The NIL domain-containing protein sets an antibody a mixed chemical problem. The targeted site is built largely from strands, on which aliphatic and aromatic side chains sit close to acidic and basic ones. Loops and the ends of helices at its rim add more charge. A binder therefore has to cover greasy surface without stranding a charge beside one of the same sign.

The binder is an antibody Fv with a heavy chain (HC) and a light chain (LC). Residues are numbered sequentially along each chain.

Target sequence: MRYEIRVEGHLSEALIEVFPELDHVTVPGQTLLFGYVVDEAHLYGLLARCQSLGLRILEMRQVPE

Starting Fv: VH: QVQLVQSGAEVKKPGSSVKVSCKASGGTFSSRVFSWVRQAPGQGLEWMGWIYSTSGTTNYAQKFQGRVIITADESSNTAYMELNSLKSEDTAVYYCAKKSFYLNSSGYPINVDGLAIWGQGTMVTVSS VL: DIVLTQTPLSLPVSLGDQASISCRSSQSLVDSNGVNSVHWYLQKPGQSPKLLIYKVSKRFSGVPDRFSGSGSGTDFTLKISRVEAEDLGVYFCSQYQEYERYTFGAGTKLELK

Predicted starting complex, target first:
Amino acid sequence: MRYEIRVEGHLSEALIEVFPELDHVTVPGQTLLFGYVVDEAHLYGLLARCQSLGLRILEMRQVPE
Amino acid sequence: QVQLVQSGAEVKKPGSSVKVSCKASGGTFSSRVFSWVRQAPGQGLEWMGWIYSTSGTTNYAQKFQGRVIITADESSNTAYMELNSLKSEDTAVYYCAKKSFYLNSSGYPINVDGLAIWGQGTMVTVSS
Amino acid sequence: DIVLTQTPLSLPVSLGDQASISCRSSQSLVDSNGVNSVHWYLQKPGQSPKLLIYKVSKRFSGVPDRFSGSGSGTDFTLKISRVEAEDLGVYFCSQYQEYERYTFGAGTKLELK
Repeated sequence: MRYEIRVEGHLSEALIEVFPELDHVTVPGQTLLFGYVVDEAHLYGLLARCQSLGLRILEMRQVPE
Repeated sequence: QVQLVQSGAEVKKPGSSVKVSCKASGGTFSSRVFSWVRQAPGQGLEWMGWIYSTSGTTNYAQKFQGRVIITADESSNTAYMELNSLKSEDTAVYYCAKKSFYLNSSGYPINVDGLAIWGQGTMVTVSS
Repeated sequence: DIVLTQTPLSLPVSLGDQASISCRSSQSLVDSNGVNSVHWYLQKPGQSPKLLIYKVSKRFSGVPDRFSGSGSGTDFTLKISRVEAEDLGVYFCSQYQEYERYTFGAGTKLELK
């Protein structure tokens, strides 16, 4: 399953490296993290990483294959 | 393993447009970002832009802003690069490229930064 | 846009020589945590470019250990400890920054004397 996580702000490269399984693009004021999520535990792990880093999630959605 | 296959060579007149396709196939974990890079004969590599195919979000190099349109068809896993108002200086090989992934020991895909997957290139010749 | 300046533009060598290629950026490529996004590619005649080194010093899969990358800030180097015939071609450095805008150096042609 593929997910997209839209985060407020531009993440530093070091913060992006906390998500090595995700690709990313940056747009004005936001960072999009996206990729394949293997199961629900992986998804919850992604959310926990965002929370522990204090990231403001603007949107999380499952995207088409 | 992801493969990128591009459309065939084209010969164009100055002032016209060209649209090159790039179809991604194979591999479960392919990136949804397509980059376009061109190379004039005997010259270096020149990044043109990228598209995030899921949203259609694009980013263009300043040099090509206003002349390049990058689009994608997510259902066919194909990206397109259209270059307008062609000049002889636009004679080049046009490449599409993507990042690669590898699976770690737990089966998770891990991103490889850098453009590891390249299409075969599409020669576009602009001549009067 | 960030400009990458490669030197030399042409590097004549004999097989077995050590080769060193420089890439200098117009701006520091280090973020607040000291991470650089410099990559190196080899393009052999008639072929698409191939990724050799990413993130300054990480060898891509299948790249021999005679290739090494180093550097930080504005100055980056690719070294080949013993040049082999398969190493001949044009080497490009690249970078990306905010908004993932790629730029490439002009290339260094590694060729036989």

All structures and all outcomes described here were computed, not measured: they come from predicted complexes judged at the binding interface.

In the starting model, HC Trp50 and HC Tyr52 covered the strand residues Val25, Leu32 and Phe34 of the target. HC Lys99 paired with target Asp23, and LC Lys55 with target Glu17. Each round below edited the template, meaning the best design so far.

### Round 1: HC Val33Leu

HC Val33 lies in CDR-H1, where its small branched side chain packed against target Phe34. The edit kept the position nonpolar but made the side chain longer. The modelled interface deteriorated, and the template kept Val33. Leu33 was not placed reliably, so its contacts cannot be read. The likely reason is fit: the longer side chain, branched further out, may not suit the space that valine filled.

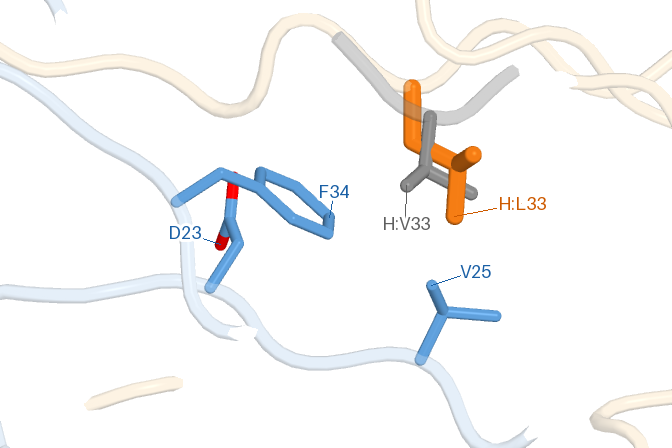
Close-up of HC Val33Leu near target Asp23, Val25 and Phe34, with the old side chain in gray, the new one in orange and the target's residues in blue. Only one of the repeated predictions is pictured each time, with dashes for its possible hydrogen bonds; the text counts only contacts that most of the models share.

### Round 2: HC Ser55Arg

HC Ser55, in CDR-H2, had no lasting contact with the target. The edit put a long, positively charged side chain in its place, in a region holding target Glu4 and Glu59 but also Arg6 and Arg61. It brought a predicted gain, and Arg55 entered the template. The new side chain formed salt bridges with Glu4 and Glu59 and packed against Glu4 and Leu32. The two acidic partners probably outweighed the nearby like charges of Arg6 and Arg61.

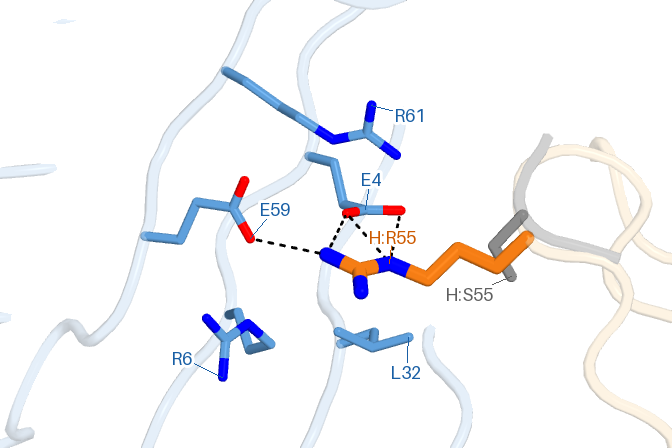
Close-up of HC Ser55Arg with target Glu4, Arg6, Leu32, Glu59 and Arg61.

### Round 3: HC Pro109Val

HC Pro109 sits in CDR-H3 and packed on target Tyr36 and Val38. Valine is also nonpolar, but it lacks the ring that restricts proline's backbone. The edit was computed to be strongly unfavorable, and Pro109 stayed. No dependable position emerged for Val109. Since greasy character was preserved, the loss may reflect a loop that no longer held its shape, although the contacts cannot confirm this.

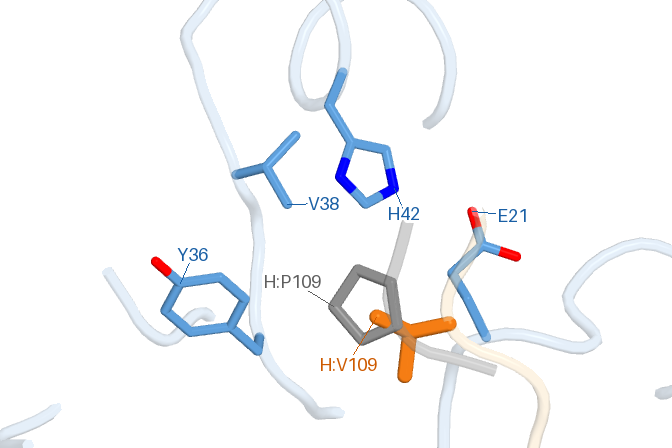
Close-up of HC Pro109Val with target Glu21, Tyr36, Val38 and His42.

### Round 4: HC Tyr52Val

HC Tyr52, in CDR-H2, hydrogen-bonded to target Glu4 and packed across Glu4, Val25, Leu32 and Phe34. Valine could offer a small nonpolar surface but neither an aromatic ring nor a hydroxyl. A large predicted loss followed, and the template was unchanged. Val52 had no trustworthy placement in the model. Valine is probably too small to cover the same surface, and it cannot replace the hydrogen bond to Glu4.

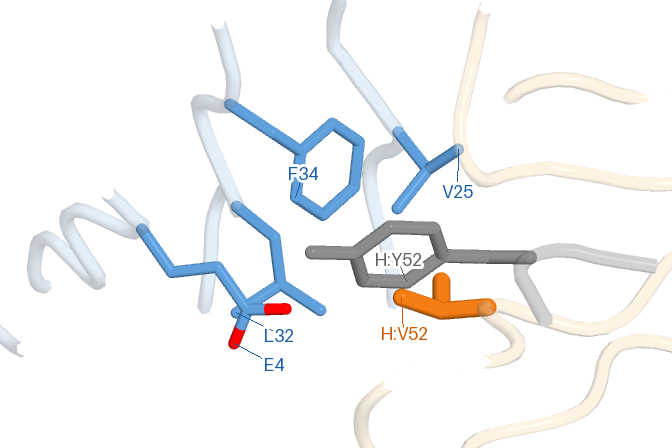
Close-up of HC Tyr52Val with target Glu4, Val25, Leu32 and Phe34.

### Round 5: HC Thr57Val / LC Asn36Tyr / LC Glu100Asp

Three edits were made together. HC Thr57, in CDR-H2, only grazed target Val27. LC Asn36, in CDR-L1, had no stable target contact. LC Glu100, in CDR-L3, hydrogen-bonded to target His24 and Thr26, including the Thr26 backbone, and packed on His24, Val25 and Thr26.

Together they improved the modelled interface, and all three joined the template. Val57 now packed on Val27, a sensible match of nonpolar surfaces. Asp100 kept the hydrogen bonds despite its shorter side chain, while Tyr36 still found no steady partner. The round could not divide the credit among the edits.

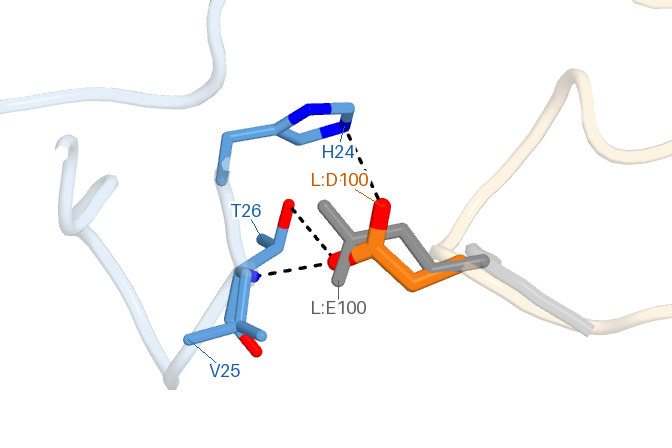
Close-up of LC Glu100Asp, one of the three edits, with target His24, Val25 and Thr26.

### Round 6: HC Tyr52Gly

HC Tyr52 was edited again, this time to glycine, which has no side chain beyond a hydrogen. The tyrosine still held its hydrogen bond to target Glu4 and its packing on Glu4, Val25, Leu32 and Phe34. Removing it was computed to be highly unfavorable, so Tyr52 remained. The model gave no reliable position for Gly52. Glycine can supply neither the ring nor the hydroxyl, and this agrees with the result for valine at the same position.

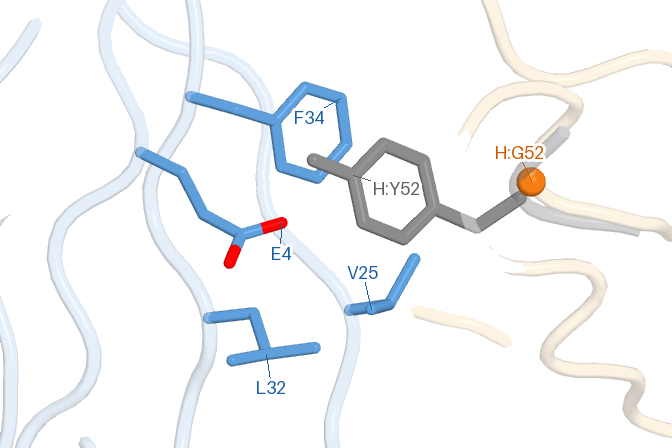
Close-up of HC Tyr52Gly, laid onto the earlier design's pose, with target Glu4, Val25, Leu32 and Phe34.

### Round 7: HC Val33Phe / HC Tyr108Lys

This round paired a CDR-H1 edit with one in CDR-H3. HC Val33 packed on target Phe34, and HC Tyr108 packed on target Val38 and His42. The edits introduced a bulky ring at the first position and a flexible positive charge at the second.

The modelled interface deteriorated sharply, and neither edit was kept. Neither new residue was placed with any certainty. Phenylalanine may have been too large for the site of Val33, but the pair was tested only together, so the blame cannot be assigned.

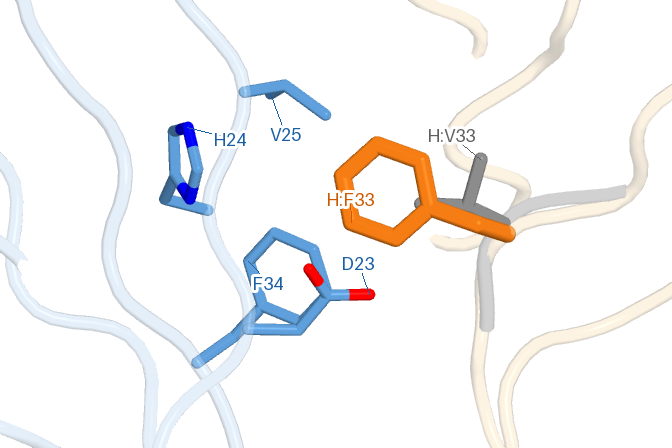
Close-up of HC Val33Phe, one of the two edits, laid onto the earlier design's pose, with target Asp23, His24, Val25 and Phe34.

### Round 8: HC Phe29Tyr

HC Phe29, in CDR-H1, packed on target Tyr36. Tyrosine keeps the aromatic ring and adds a hydroxyl. The prediction was essentially level with the template, which retained Phe29. Tyr29 packed on Tyr36 just as phenylalanine had. The shared ring probably accounts for the similar result, with the hydroxyl adding no recorded contact.

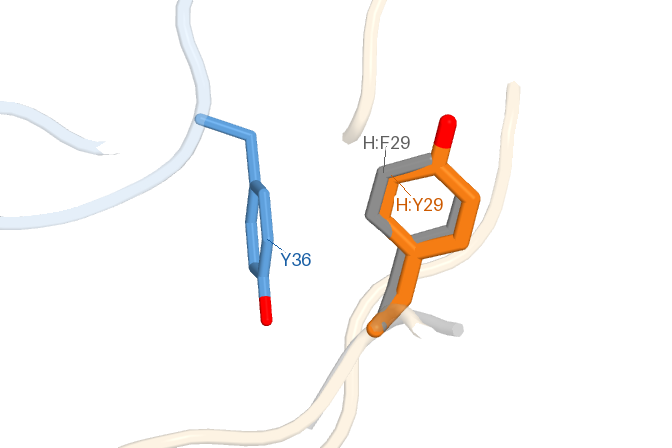
Close-up of HC Phe29Tyr with target Tyr36.

### Round 9: HC Ser30Asp

HC Ser30, also in CDR-H1, lay at the edge of the contact with target Tyr36 and touched it only lightly. The edit exchanged a small neutral side chain for a negatively charged one. It was computed to be favorable, and Asp30 was carried forward. The backbone of residue 30 now hydrogen-bonded to Tyr36, and neighboring HC Ser31 packed on Phe34. The acidic side chain itself showed no direct target contact, so the contacts only partly explain the gain.

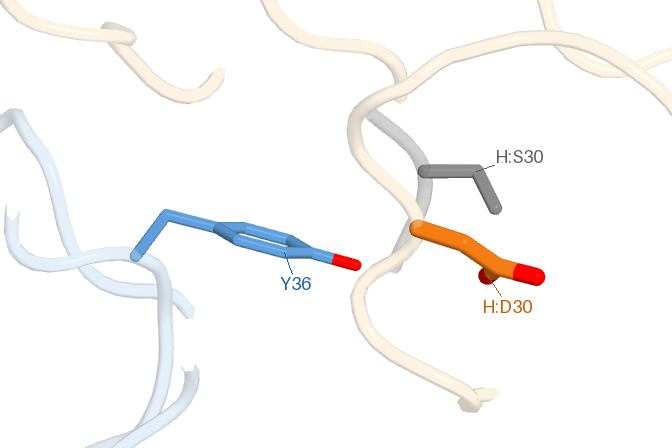
Close-up of HC Ser30Asp with target Tyr36.

### Round 10: HC Arg55Lys

The arginine introduced at HC position 55 was edited to lysine, which keeps the positive charge on a differently shaped group. Arg55 bridged target Glu4 and Glu59 and packed on Glu4 and Leu32. The result was a predicted loss, and Arg55 stayed. Lys55 held its salt bridge with Glu4 but lost the one with Glu59, as well as the packing on Leu32. Charge alone was apparently not enough; arginine's broader charged group is better suited to engaging two acids.

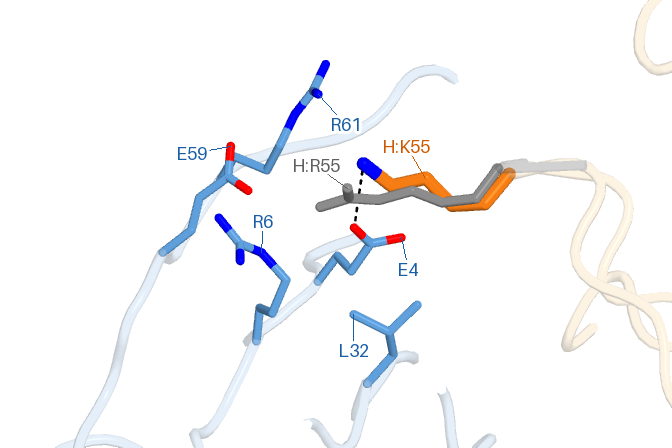
Close-up of HC Arg55Lys with target Glu4, Arg6, Leu32, Glu59 and Arg61.

### Round 11: HC Val33Ile

HC Val33, still packed on target Phe34, was edited to isoleucine, which is larger but branches next to the backbone as valine does. The modelled interface held steady, with no meaningful change, and Val33 was retained. Ile33 reached Asp23 and Val25 as well as Phe34. Those contacts were offset nearby: HC Ser31 lost its packing on Asp23 and Phe34, and HC Arg32 lost a hydrogen bond to the backbone of Glu65. This exchange may explain the level result.

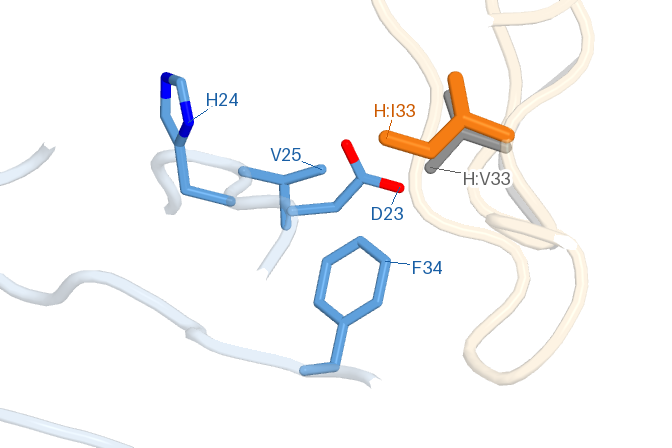
Close-up of HC Val33Ile with target Asp23, His24, Val25 and Phe34.

### Round 12: LC Tyr36Asn

This edit returned LC position 36, in CDR-L1, to its starting asparagine. The tyrosine there had no stable target contact. The computed outcome was a tie, and the template kept Tyr36. Asn36 came only marginally near target Glu13. With so little contact from either side chain, the identity of this residue probably matters little, and Tyr36 is unlikely to have driven the earlier three-edit gain.

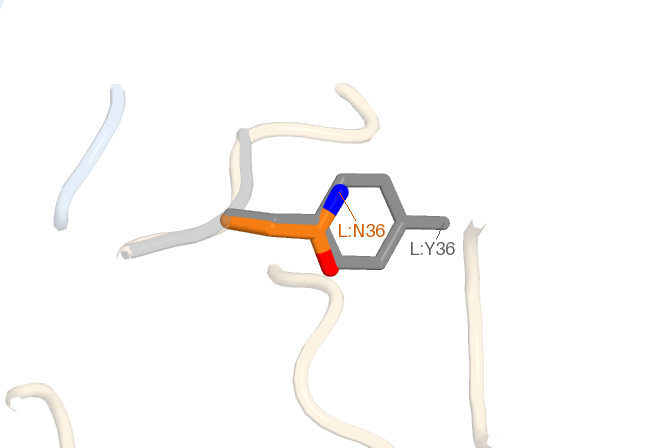
Close-up of LC Tyr36Asn, with no target residue close enough to be drawn.

### Round 13: HC Phe29Tyr / HC Tyr108Arg

HC Phe29Tyr returned, now joined by an edit in CDR-H3. HC Phe29 packed on target Tyr36, while HC Tyr108 packed on target Val38 and His42. Arginine at 108 would bring a long positive side chain to a region that includes target Arg49.

The pair gave a predicted gain, and both edits entered the template. Tyr29 again packed on Tyr36. Arg108 kept contact with His42 but lost Val38 and lay near the like charge of Arg49. These contacts do not explain the improvement. Tyr29 alone had been neutral in a closely related template, which points toward Arg108 or the combination without proving either.

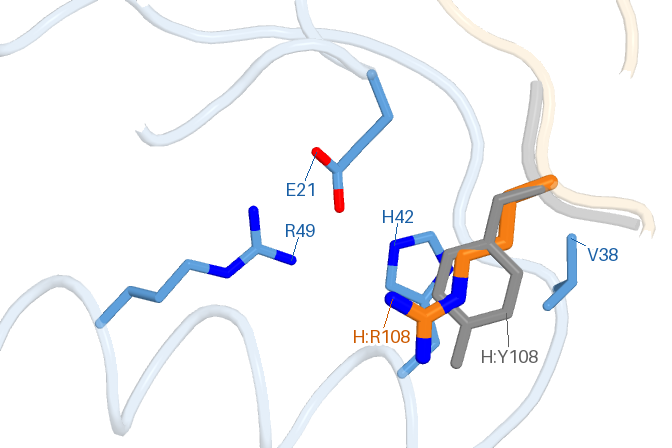
Close-up of HC Tyr108Arg, one of the two edits, with target Glu21, Val38, His42 and Arg49.

### Round 14: HC Val57Ile

HC Val57, in CDR-H2, packed on target Val27. Isoleucine adds a little more nonpolar bulk. The modelled interface was effectively unchanged, so Val57 stayed. Ile57 packed on the same valine and gained no new partner. Both side chains seem able to meet this nonpolar spot, and the extra bulk brought no predicted benefit.

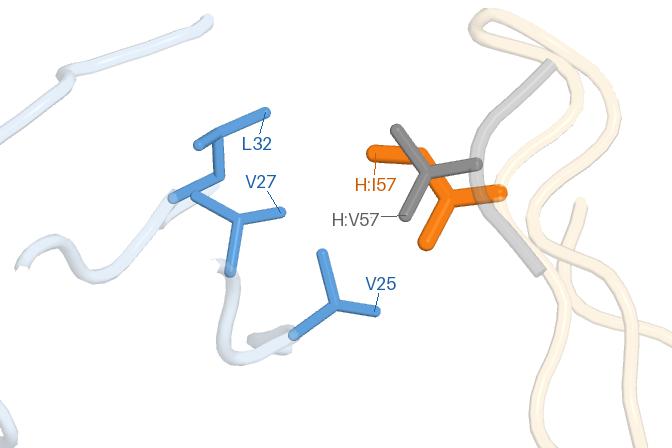
Close-up of HC Val57Ile with target Val25, Val27 and Leu32.

### Round 15: HC Asp30Ser

Here the aspartate at HC position 30 was returned to serine. Through its backbone, Asp30 hydrogen-bonded to target Tyr36. The reversal was computed to be unfavorable, and Asp30 remained. Ser30 made the same backbone hydrogen bond, so that bond cannot account for the difference. Around it, HC Ser31 lost packing on Asp23 and Phe34, and HC Thr54 lost a hydrogen bond to Arg2. Aspartate's negative charge may suit the neighborhood of basic Arg2, but no direct pairing was seen.

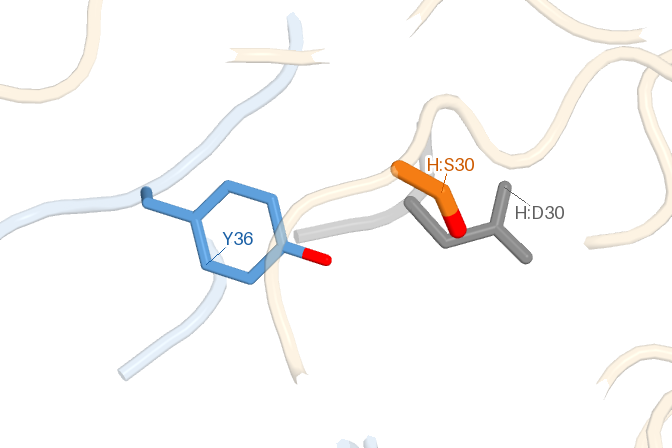
Close-up of HC Asp30Ser with target Tyr36.

### Round 16: HC Asn111Val

HC Asn111, in CDR-H3, shared a backbone-to-backbone hydrogen bond with target Pro20 and packed on Leu22 and Asp23. Valine replaces its polar amide with a compact nonpolar side chain. The edit improved the modelled interface and became part of the template. Val111 preserved the backbone bond and the same packing, while HC Phe101 gained contact with Tyr36. A nonpolar side chain is probably the better match for Leu22.

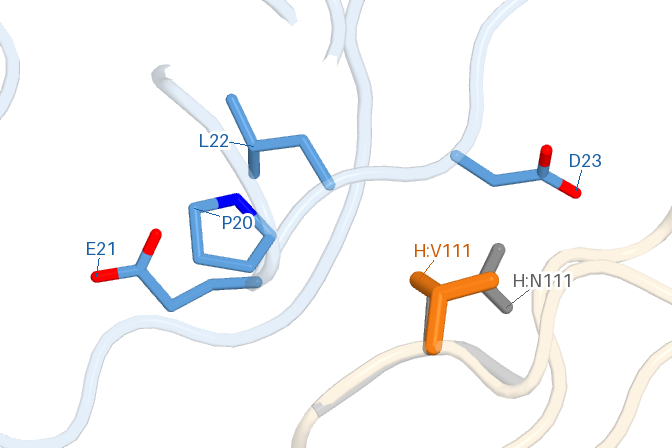
Close-up of HC Asn111Val with target Pro20, Glu21, Leu22 and Asp23.

### Round 17: HC Gly107Leu / LC Ser32Asp / LC Tyr96Phe

Three peripheral positions were edited at once. HC Gly107, in CDR-H3, just met target Val38. LC Ser32, in CDR-L1, brushed Ala14, and LC Tyr96, in CDR-L3, made slight contact with Glu13 and His24. The edits added bulk, a negative charge and a ring without its hydroxyl, respectively.

The outcome was a large predicted loss, and none was adopted. None of the new residues settled into a credible position. Leucine's bulk in place of glycine may have disturbed CDR-H3, but the combined test cannot separate the three effects.

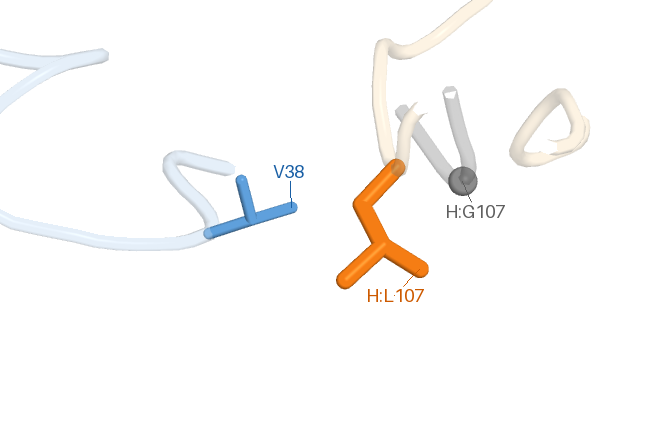
Close-up of HC Gly107Leu, one of the three edits, laid onto the earlier design's pose, with target Val38.

### The final design

The best design was the template as it stood after HC Asn111Val. It combined HC Phe29Tyr, Ser30Asp, Ser55Arg, Thr57Val, Tyr108Arg and Asn111Val with LC Asn36Tyr and Glu100Asp. Its modelled interface was far better than that of the starting Fv. In this last model, HC Arg108 also formed a salt bridge with target Glu21, a plausible benefit of the positive charge.

Final Fv: VH: QVQLVQSGAEVKKPGSSVKVSCKASGGTYDSRVFSWVRQAPGQGLEWMGWIYSTRGVTNYAQKFQGRVIITADESSNTAYMELNSLKSEDTAVYYCAKKSFYLNSSGRPIVVDGLAIWGQGTMVTVSS VL: DIVLTQTPLSLPVSLGDQASISCRSSQSLVDSNGVYSVHWYLQKPGQSPKLLIYKVSKRFSGVPDRFSGSGSGTDFTLKISRVEAEDLGVYFCSQYQEYDRYTFGAGTKLELK

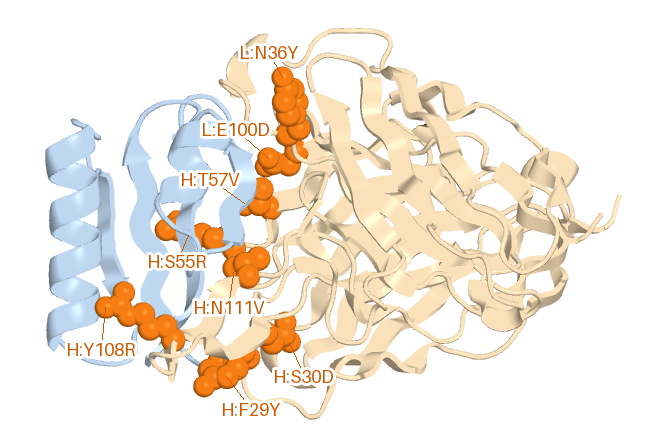
The whole final complex, with the target in pale blue, the binder in pale orange and the side chains that differ from the start as orange spheres.

### What this target wants from a binder

The predictions favor a heavy chain that covers the strand surface with well-fitted nonpolar and aromatic groups. HC Tyr52 is central: it spans Val25, Leu32 and Phe34 while hydrogen-bonding to Glu4, and neither valine nor glycine could stand in for it. HC position 33 favors valine or isoleucine over leucine; phenylalanine is doubtful, having been tried only alongside another edit. An aromatic residue suits HC position 29 against Tyr36, and either valine or isoleucine serves at HC position 57 against Val27. In CDR-H3, the predictions favor keeping Pro109 and placing valine at 111, beside Leu22.

Charge pays when it finds its opposite. At HC position 55, arginine is favored because it can reach both Glu4 and Glu59, which lysine did not. Aspartate is favored over serine at HC position 30, though the contacts leave the cause uncertain. Arginine at HC position 108 looks promising near Glu21, but it was never tested alone. On the light chain, aspartate at 100 is compatible with hydrogen bonding to Thr26, its separate effect unknown, and position 36 appears tolerant.

The predictions caution against shrinking HC Tyr52, replacing HC Pro109 with valine, or assuming that a side chain of similar character will fit equally well. They also counsel against combining HC Gly107Leu, LC Ser32Asp and LC Tyr96Phe, although which of those edits does the harm remains open.